# Side-chain requirements for an antibody Fv directed at the toxin YafO

The site considered here on YafO, a toxin from Enterobacterales, posed a problem of mixed chemistry. Valine and isoleucine side chains lay among serines, asparagines and long, positively charged residues, spread over helices, strands and loops. A binder had to cover the nonpolar surface while compensating the polar groups for any water it displaced.

Target sequence: MKALWNSDSYDKFLLPVFKVKPLWETSLLNDFISYKSSQFGTIPAIFGKDDVYTEPNSIVSSRLYHIHLMTGESDRKGKNKQNWTSNSALVYTKHIKADDVYSLLAIFPTNAHSFARNNVIMKELASYANKFHKNPNP

Starting Fv: VH: QITLKESGPTLVKPTQTLTLTCTFSGFSRPFSFIDASWIRQPPGKALEWLASILFKNFKAYNPSLKSRLTVTKDTSKNQVVLTMTNMDPVDTATYYCARLFIPDFDYWGQGTLVTVSS VL: DIQMTQSPSSLSTSVGDRVTITCRASQDISGFLAWYQQKPGKAPKLLIYDATSLESGVASRFSGSGSGTDFTFTISSLQPEDVATYFCQQNDGNPYTFGQGTKLEIK

This is the structural model for those sequences.
Amino acid sequence: MKALWNSDSYDKFLLPVFKVKPLWETSLLNDFISYKSSQFGTIPAIFGKDDVYTEPNSIVSSRLYHIHLMTGESDRKGKNKQNWTSNSALVYTKHIKADDVYSLLAIFPTNAHSFARNNVIMKELASYANKFHKNPNP
Amino acid sequence: QITLKESGPTLVKPTQTLTLTCTFSGFSRPFSFIDASWIRQPPGKALEWLASILFKNFKAYNPSLKSRLTVTKDTSKNQVVLTMTNMDPVDTATYYCARLFIPDFDYWGQGTLVTVSS
Amino acid sequence: DIQMTQSPSSLSTSVGDRVTITCRASQDISGFLAWYQQKPGKAPKLLIYDATSLESGVASRFSGSGSGTDFTFTISSLQPEDVATYFCQQNDGNPYTFGQGTKLEIK
């Protein structure tokens, strides 16, 4: 099990968030590793719905996922955390060839729905994901 | 080694529906994770992407042909199937299936020539 | 649709010569371009991805350059086995589109 902040996207999509929330660089990474390693174990309190981006169609093959971050304005309906939503997201991808290797690409601390509708941003993140997938030794 | 093989009719009459099957073999990952595409090449013309079927059964179609195309995946047979309705002589082409490996086509079948004529 | 205009349409040159093929996109596609080789009766083979990156197992005499709208594919020293049709493909827009190809022959 391996997860790292993506070095290509870091300065644009991660560092600005970590300057405001410096503890997140360690805590979100640890929570992500715990979450993915445990398969059926404890889901960190900050994580909600975990799903794939489907728009625009041209980026679907890049396998961009997002986890809703349960901060600020959020919706915690029921006990199933897969139904918990917010306007904050952690964007990641899983390596297509290597087992259990992940790259964490971006954090949308607010306005995650608006960012997901921005085709320029989504294509840029997809290009970083594509480079990660084509690396045979990630 | 991954291999892809197209199969289906080589002669189709105008207005008929074309069904082509792509059979995958030689892969080491579950077939559900394989992304596949159909691409055609009319004689003497450029390749034209038709459709892709991706992980989680997502489908993408060439917008100019979307109303005529259906792509499906049968994981039990390691097959991807293309259906194209209302065939016309201008659809005469070599039809390829290819593996889509983000966002490029890294493995291709040998192709099958489909002729549409009366 | 993003149109890919490739030139020349055919080229005949000698073993050892430098070969240059160009591809122009009808709009800015950044670096989202691939180059393929197709030998007669064979399936296409991916050579270059992301405009400049060499696919694994591809000979180092092949290279790509460019960004935006203008792209160049180069064979530094033509070999007999390089007789083929070469074409570009953009993967920025929907649909994916291909150049018409350049048929490369040896004199």
């Amino acid at each position: 099990m391996k997860a790292l902040w993506n070095s290509d996207s870091y300065d644009k999509f991660l560092l600005p968030v970590f300057k405001v929330k410096p503890l997140w660089e360690t805590s979100l990474l640890n929570d992500f590793i715990s979450y993915k390693s445990s398969q059926f174990g404890t889901i960190p309190a900050i994580f909600g719905k975990d799903d794939v981006y489907t728009e625009p169609n041209s980026i679907v093959s890049s396998r961009l996922y997002h986890i809703h971050l349960m901060t600020g304005e959020s919706d915690r309906k029921g006990k199933n955390k897969q139904n918990w939503t917010s306007n904050s997201a952690l964007v990641y991808t899983k390596h297509i060839k290597a087992d259990d290797v992940y790259s964490l690409l971006a954090i949308f601390p607010t306005n995650a729905h608006s960012f997901a509708r921005n085709n320029v941003i989504m294509k840029e993140l997809a290009s970083y994901a594509n480079k990660f997938h084509k690396n045979p030794n990630p | 080694q991954i291999t892809l093989k197209e199969s289906g009719p080589t002669l189709v009459k105008p207005t008929q529906t074309l069904t082509l099957t792509c059979t995958f073999s030689g892969f080491s990952r579950p077939f559900s994770f394989i992304d596949a595409s159909w691409i055609r090449q009319p004689p003497g013309k450029a390749l034209e992407w038709l459709a892709s079927i991706l992980f989680k059964n997502f489908k993408a179609y060439n917008p100019s042909l979307k109303s005529r195309l259906t792509v499906t995946k049968d994981t039990s047979k390691n097959q991807v199937v293309l259906t194209m309705t209302n065939m016309d002589p201008v659809d005469t082409a070599t039809y390829y299936c290819a593996r889509l490996f983000i966002p490029d086509f890294d493995y291709w079948g040998q192709g099958t020539l489909v002729t549409v004529s009366s | 649709d993003i149109q890919m205009t490739q030139s020349p349409s055919s080229l005949s040159t000698s073993v050892g010569d430098r070969v240059t093929i160009t591809c122009r996109a009808s709009q800015d596609i950044s670096g989202f371009l691939a180059w393929y080789q197709q030998k007669p009766g064979k399936a296409p083979k991916l050579l270059i991805y992301d405009a400049t990156s060499l696919e694994s197992g591809v000979a180092s005499r092949f290279s790509g350059s460019g960004s935006g709208t203008d792209f160049t594919f180069t064979i530094s020293s033509l070999q007999p086995e390089d007789v083929a049709t070469y074409f570009c493909q953009q993967n920025d827009g929907n649909p994916y589109t291909f150049g018409q190809g350049t048929k490369l022959e040896i004199k």

All structures and outcomes described here were computed, and none was measured. Numbering is sequential along each chain. Binder residues are marked heavy-chain or light-chain, and unmarked residues belong to YafO.

In the starting model, CDR-H2 covered V52 and V60, CDR-H3 lay against I96, H133 and K134, and the light chain reached K123 and S127. Each variant was made from, and compared with, the best design so far, termed the baseline. Replacements came in pairs, so each outcome belonged to the pair.

## 1. Heavy-chain R29→N/K56→T

With heavy-chain R29→N/K56→T, the binder was predicted to hold the target less firmly. The CDR-H1 arginine had rested on I96 and hydrogen-bonded to its backbone, whereas the CDR-H2 lysine only grazed Y65. Asparagine may have been too short to reach that backbone, although the variant could not be placed reliably. The starting design remained the baseline.

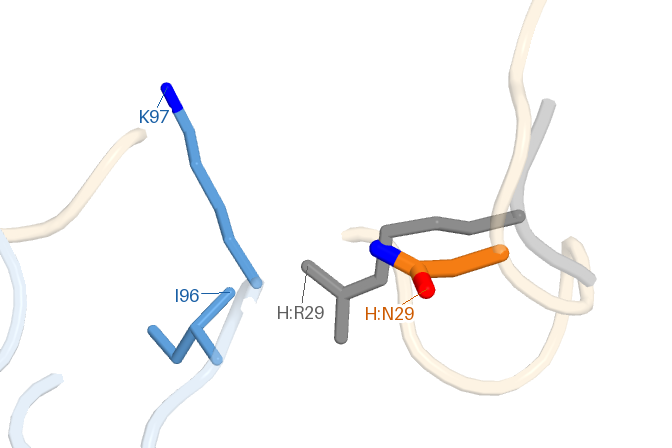
Heavy-chain R29→N near I96 and K97, laid onto the earlier design's pose, with the old side chain gray, the new one orange and target residues blue. Here and below, any dashes link polar atoms that lie close in one sampled model; the discussion ignores those that don't recur across predictions.

## 2. Heavy-chain P103→L/light-chain D92→Y

Predicted affinity for heavy-chain P103→L/light-chain D92→Y showed a large improvement over the baseline. The CDR-L3 tyrosine kept the backbone hydrogen bond to K123, added another to S58 and lay against K123, whose long aliphatic stem can accommodate a ring. The CDR-H3 leucine, like the proline, made only glancing contact, but neighbouring heavy-chain I102 moved its backbone hydrogen bond from K134 to S61. Removing proline may have let the loop resettle. Both replacements were carried forward.

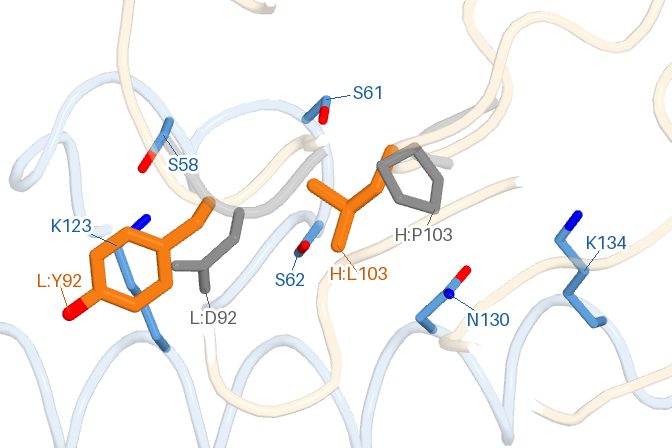
Light-chain D92→Y/heavy-chain P103→L with S58, S61, S62, K123, N130 and K134.

## 3. Heavy-chain F55→W/F101→L

Put simply, heavy-chain F55→W/F101→L made the modelled binder stick far less tightly. The CDR-H2 phenylalanine had covered V52, V60 and R63, and its CDR-H3 counterpart spanned I96, K97, H133 and K134. No dependable pose emerged, but tryptophan may have crowded the first patch, or leucine underfilled the second. Neither was retained.

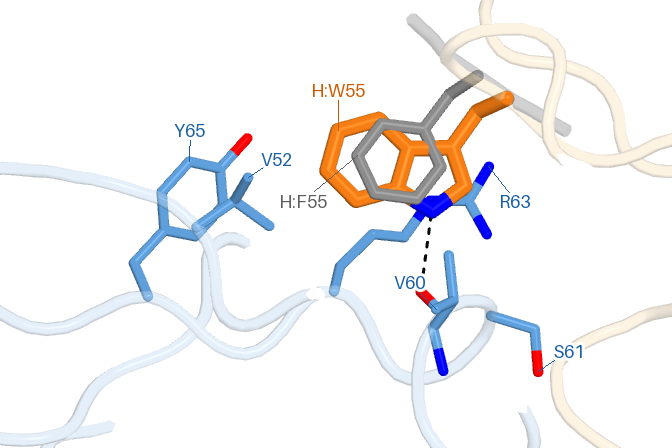
Heavy-chain F55→W with V52, V60, S61, R63 and Y65.

## 4. Light-chain Y92→D/Y96→V

With light-chain Y92→D/Y96→V in place, computed binding fell. Aspartate preserved the backbone hydrogen bonds but exchanged packing against K123 for a salt bridge. Valine, also in CDR-L3, gave up a faint contact with S58, and heavy-chain L54 ceased to pack against S61. An ion pair competing with water may have been worth less than aromatic cover. The baseline stood.

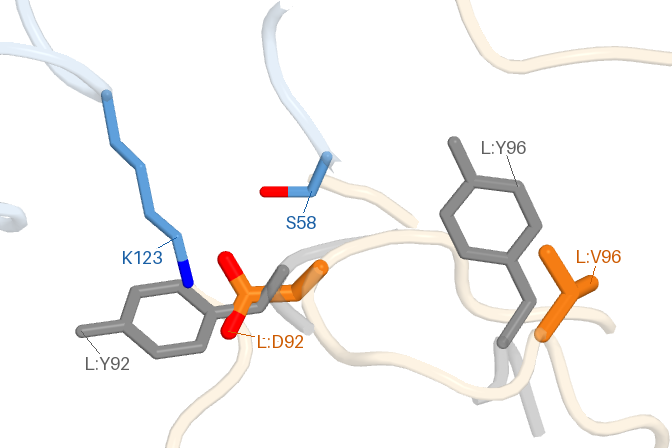
Light-chain Y92→D/Y96→V with S58 and K123.

## 5. Heavy-chain L103→G/light-chain F32→W

With heavy-chain L103→G/light-chain F32→W, the binder was expected to hold the target less firmly. The larger CDR-L1 ring kept K123 and S127, reached A126 and hydrogen-bonded to S127, while K134 gained partners elsewhere. However, S61 lost its packing with heavy-chain L54 and its hydrogen bond with heavy-chain I102. Glycine may have loosened CDR-H3 enough to outweigh the additions, and the variant was set aside.

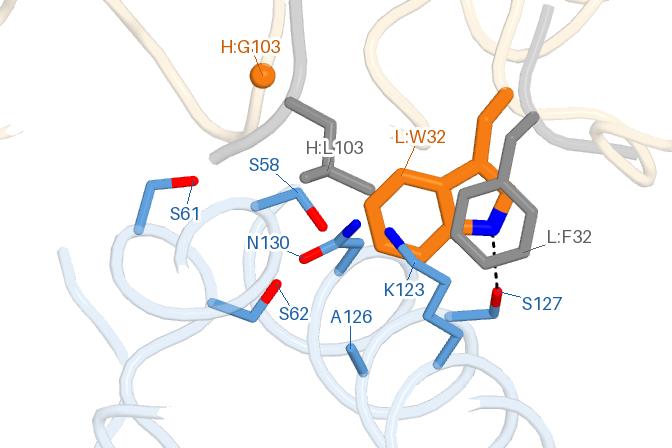
Light-chain F32→W/heavy-chain L103→G with S58, S61, S62, K123, A126, S127 and N130.

## 6. Heavy-chain R29→W/light-chain Y49→D

Predicted affinity for heavy-chain R29→W/light-chain Y49→D declined steeply from the baseline, which was kept. There, the arginine hydrogen-bonded to the backbones of I96 and K97, and the framework tyrosine lay against K134. Tryptophan lacks arginine's flexible array of donors, and aspartate offers charge but little packing surface. Either loss could have mattered, but the variant's pose was too uncertain to tell.

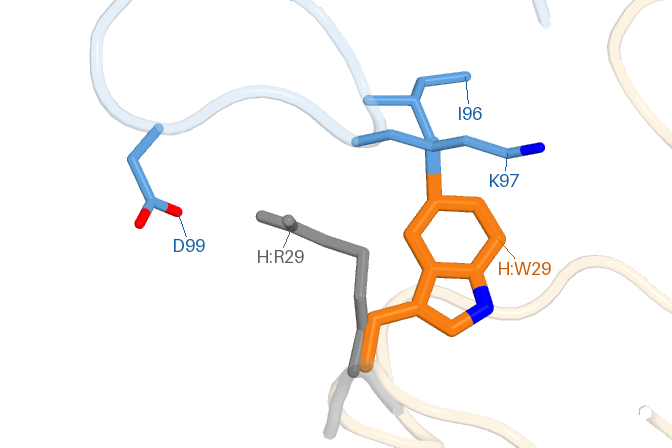
Heavy-chain R29→W near YafO's I96, K97 and D99.

## 7. Heavy-chain R29→F/light-chain F32→D

In short, heavy-chain R29→F/light-chain F32→D was predicted to make the binder stick much less tightly. A phenyl ring could not reproduce arginine's hydrogen bonds to I96 and K97, and aspartate removed the ring covering K123 and S127. Although no trustworthy structure resulted, the outcome suggested that an acid near a target lysine could not offset such losses. The pair was discarded.

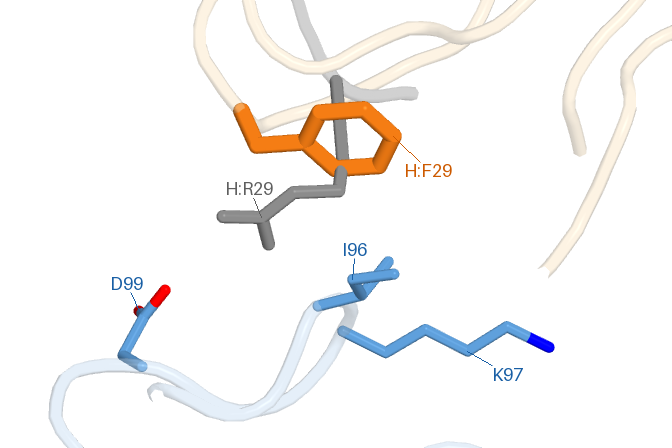
Heavy-chain R29→F near YafO's I96, K97 and D99.

## 8. Heavy-chain D104→L/light-chain Y92→F

With heavy-chain D104→L/light-chain Y92→F in place, modelled binding fell sharply. Leucine removed the CDR-H3 carboxylate that had formed a salt bridge with K134, whereas phenylalanine removed only a hydroxyl from the ring beside K123. The lost charge seemed the likelier cause, though the changes were not separated and the complex could not be modelled with confidence. The baseline was unchanged.

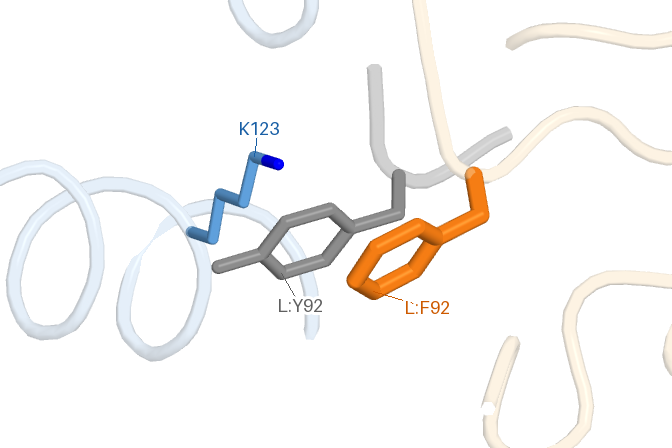
Light-chain Y92→F beside K123.

## 9. Heavy-chain F55→G/L100→I

With heavy-chain F55→G/L100→I, the binder was computed to hold the target far less firmly. Glycine stripped away the ring covering V52, V60 and R63, while the conservative CDR-H3 change affected a residue that merely brushed S61. Lost nonpolar cover was the more plausible explanation, although no reliable pose was available to support it. Neither replacement was kept.

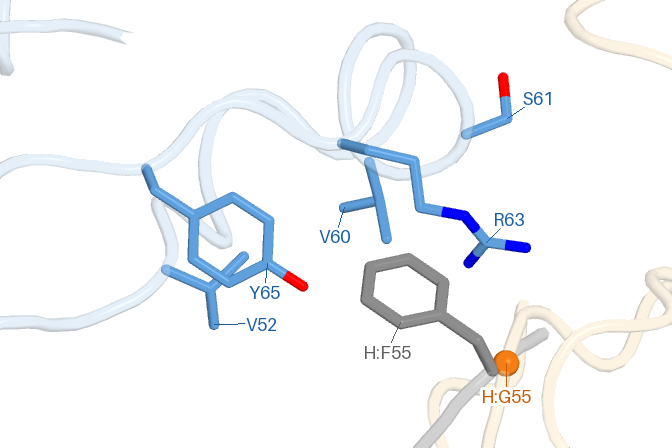
Heavy-chain F55→G with V52, V60, S61, R63 and Y65.

## 10. Light-chain N94→H/Y96→T

Expected affinity for light-chain N94→H/Y96→T declined from the baseline. Histidine turned a marginal contact with N57 into packing, but threonine lost the tyrosine's slight contact with S58. As in variant 4, a decline accompanied removal of light-chain Y96, which may have supported the surrounding loops. The target contacts alone did not explain the result, and the variant was dropped.

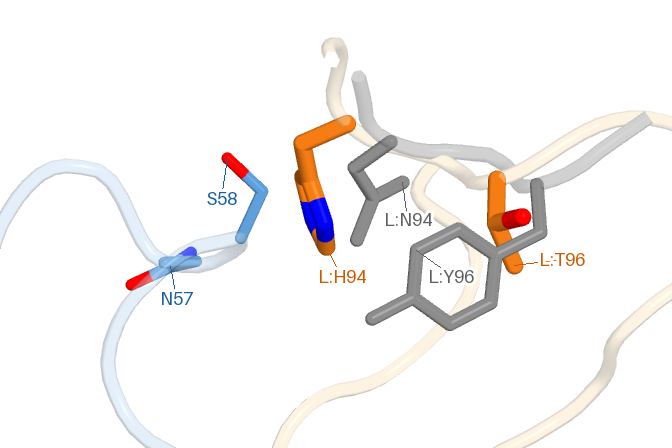
Light-chain N94→H/Y96→T with N57 and S58.

## 11. Heavy-chain L103→E/light-chain Y49→F

Put simply, heavy-chain L103→E/light-chain Y49→F made the binder stick far less tightly in the prediction. Leucine had skimmed S58, S61, S62 and N130, an uncharged patch where a carboxylate might shed water without adequate compensation. The framework ring beside K134 also lost its hydroxyl. With the pose unresolved, neither explanation could be excluded, and the baseline stood.

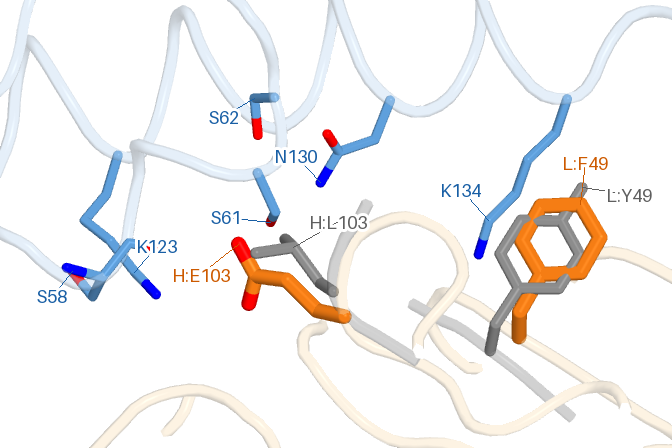
Heavy-chain L103→E/light-chain Y49→F with S58, S61, S62, K123, N130 and K134.

## 12. Heavy-chain F33→E/light-chain Y92→W

With heavy-chain F33→E/light-chain Y92→W in place, predicted binding rose. Tryptophan retained the backbone hydrogen bonds to S58 and K123 and extended the packing from K123 to V120. The CDR-H1 glutamate kept the hydrogen bond to R63, which ran through the binder's backbone. Broader ring contact or general attraction to this basic site may have helped, although the glutamate formed no salt bridge. This variant became the baseline.

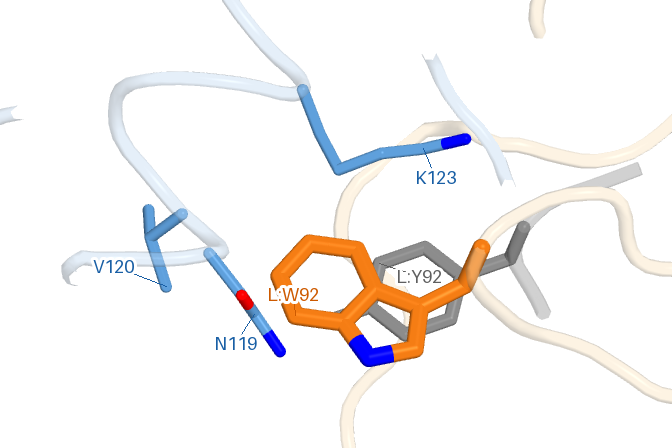
Light-chain Y92→W with N119, V120 and K123.

## 13. Heavy-chain L103→F/light-chain F32→Y

With heavy-chain L103→F/light-chain F32→Y, the modelled binder held the target much less firmly. Phenylalanine settled against N130, while tyrosine stayed on S127 but traded packing against K123 for a hydrogen bond to its backbone. Further away, heavy-chain R29 released K97 and heavy-chain F101 released H133, suggesting that the added bulk had shifted the interface. The pair was not adopted.

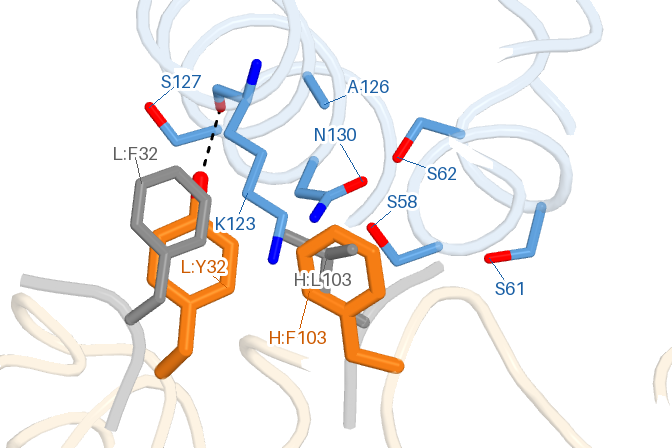
Heavy-chain L103→F/light-chain F32→Y with S58, S61, S62, K123, A126, S127 and N130.

## 14. Heavy-chain L103→K/light-chain W92→Y

Computed affinity for heavy-chain L103→K/light-chain W92→Y showed no clear departure from the baseline, which was retained. Lysine leaned on N130 more than leucine had, and tyrosine gave up V120. Heavy-chain R29 also lost its hydrogen bond to K97, and heavy-chain F101 its contact with H133. Either these losses cost little or the flexible lysine compensated for them.

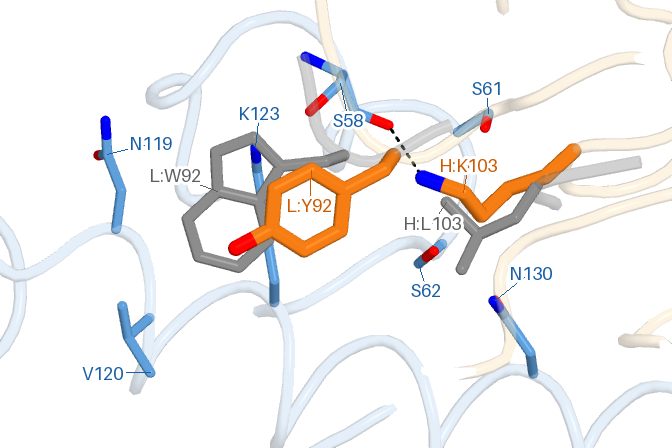
Light-chain W92→Y/heavy-chain L103→K with S58, S61, S62, N119, V120, K123 and N130.

## 15. Heavy-chain F101→P/light-chain W92→Y

In short, heavy-chain F101→P/light-chain W92→Y was expected to make the binder stick far less tightly. Proline made no lasting contact where phenylalanine had spanned I96, K97, H133 and K134. Tyrosine again lost V120, and heavy-chain packing against S61 and S62 lapsed. Because the same tyrosine was tolerated in variant 14, the proline was probably the main liability. The baseline was kept.

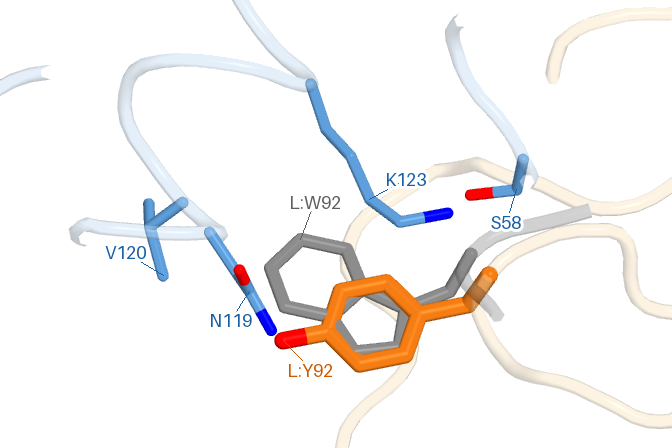
Light-chain W92→Y with S58, N119, V120 and K123.

## 16. Heavy-chain R29→K/L103→P

With heavy-chain R29→K/L103→P in place, computed binding fell. Arginine had hydrogen-bonded to the backbones of I96 and K97 and formed a salt bridge with YafO's D99. Lysine only rested on I96, suggesting that charge alone could not replace the guanidinium group. With proline restored at the margin of S61 and N130, heavy-chain I102 lost its hydrogen bond to S61, and light-chain E55 lost a salt bridge with K134. Neither replacement was carried forward.

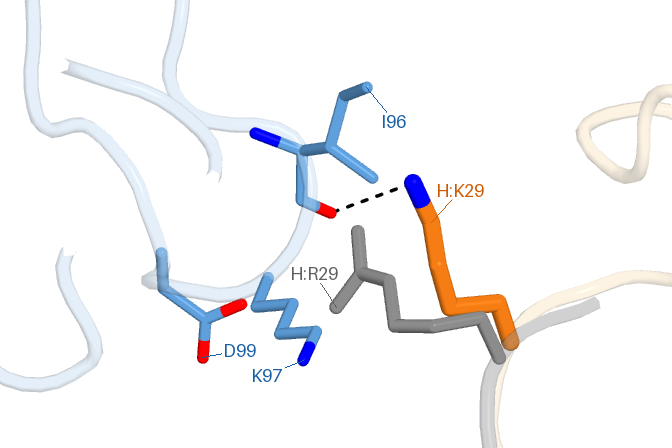
Heavy-chain R29→K near YafO's I96, K97 and D99.

## 17. Heavy-chain I102→V/light-chain N94→Y

With heavy-chain I102→V/light-chain N94→Y, the binder was predicted to hold the target more firmly. The smaller CDR-H3 valine relinquished I96 but kept S62, N130, H133 and the backbone hydrogen bond to S61. In CDR-L3, tyrosine covered N57 as well as the S58 contacted by asparagine, although light-chain W92 left V120. Wider cover of that helix, or an easier fit for valine, may have accounted for the gain. Both replacements were retained.

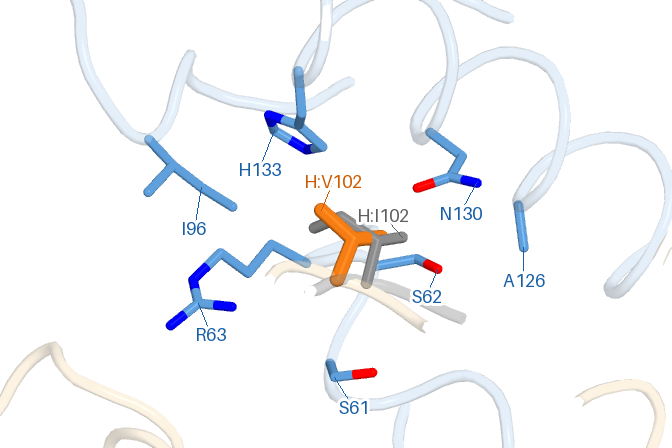
Heavy-chain I102→V with S61, S62, R63, I96, A126, N130 and H133.

## The resulting design

Variant 17 was the best overall, with a confidently modelled interface and predicted binding far above that of the start. It carried heavy-chain F33→E/I102→V/P103→L and light-chain D92→W/N94→Y.

Final Fv: VH: QITLKESGPTLVKPTQTLTLTCTFSGFSRPFSEIDASWIRQPPGKALEWLASILFKNFKAYNPSLKSRLTVTKDTSKNQVVLTMTNMDPVDTATYYCARLFVLDFDYWGQGTLVTVSS VL: DIQMTQSPSSLSTSVGDRVTITCRASQDISGFLAWYQQKPGKAPKLLIYDATSLESGVASRFSGSGSGTDFTFTISSLQPEDVATYFCQQNWGYPYTFGQGTKLEIK

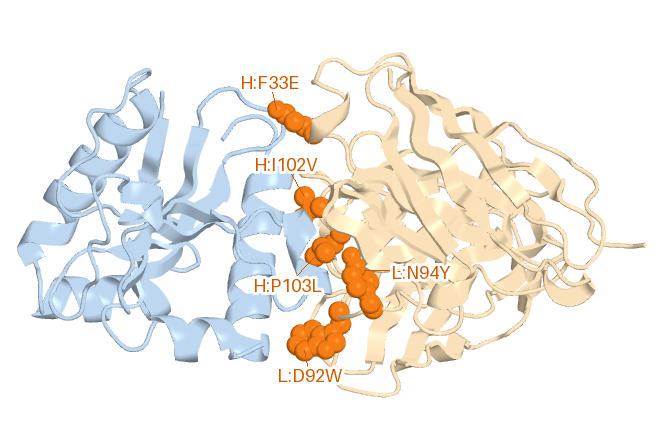
The whole final complex, with YafO pale blue, the binder pale orange and side chains differing from the start as orange spheres.

## What YafO asked of a binder

The predictions favoured aromatic cover of both nonpolar residues and the stems of basic ones. Heavy-chain F55 and F58, assisted by heavy-chain L54, covered the V52–V60 patch, while heavy-chain F101 bridged I96 and K97 to H133 and K134. Light-chain F32, Y49 and W92 supplied rings around K123 and K134, with tyrosine a plausible alternative at light-chain 92, and light-chain Y94 covered N57 and S58.

The favoured polar contacts were specific: heavy-chain R29 at the I96 backbone, heavy-chain D35 opposite R63, and heavy-chain D104 and light-chain E55 opposite K134. In CDR-H3, the models preferred a branched aliphatic residue at heavy-chain 102, its backbone bonded to S61, followed by leucine or possibly lysine.

Subject to the paired nature of the evidence, the predictions disfavoured replacing heavy-chain R29, F55, F101 or D104, or light-chain F32, Y49 or Y96. They also argued against glycine, proline, glutamate or phenylalanine at heavy-chain 103, and against trading a ring that covered a target lysine for an acid.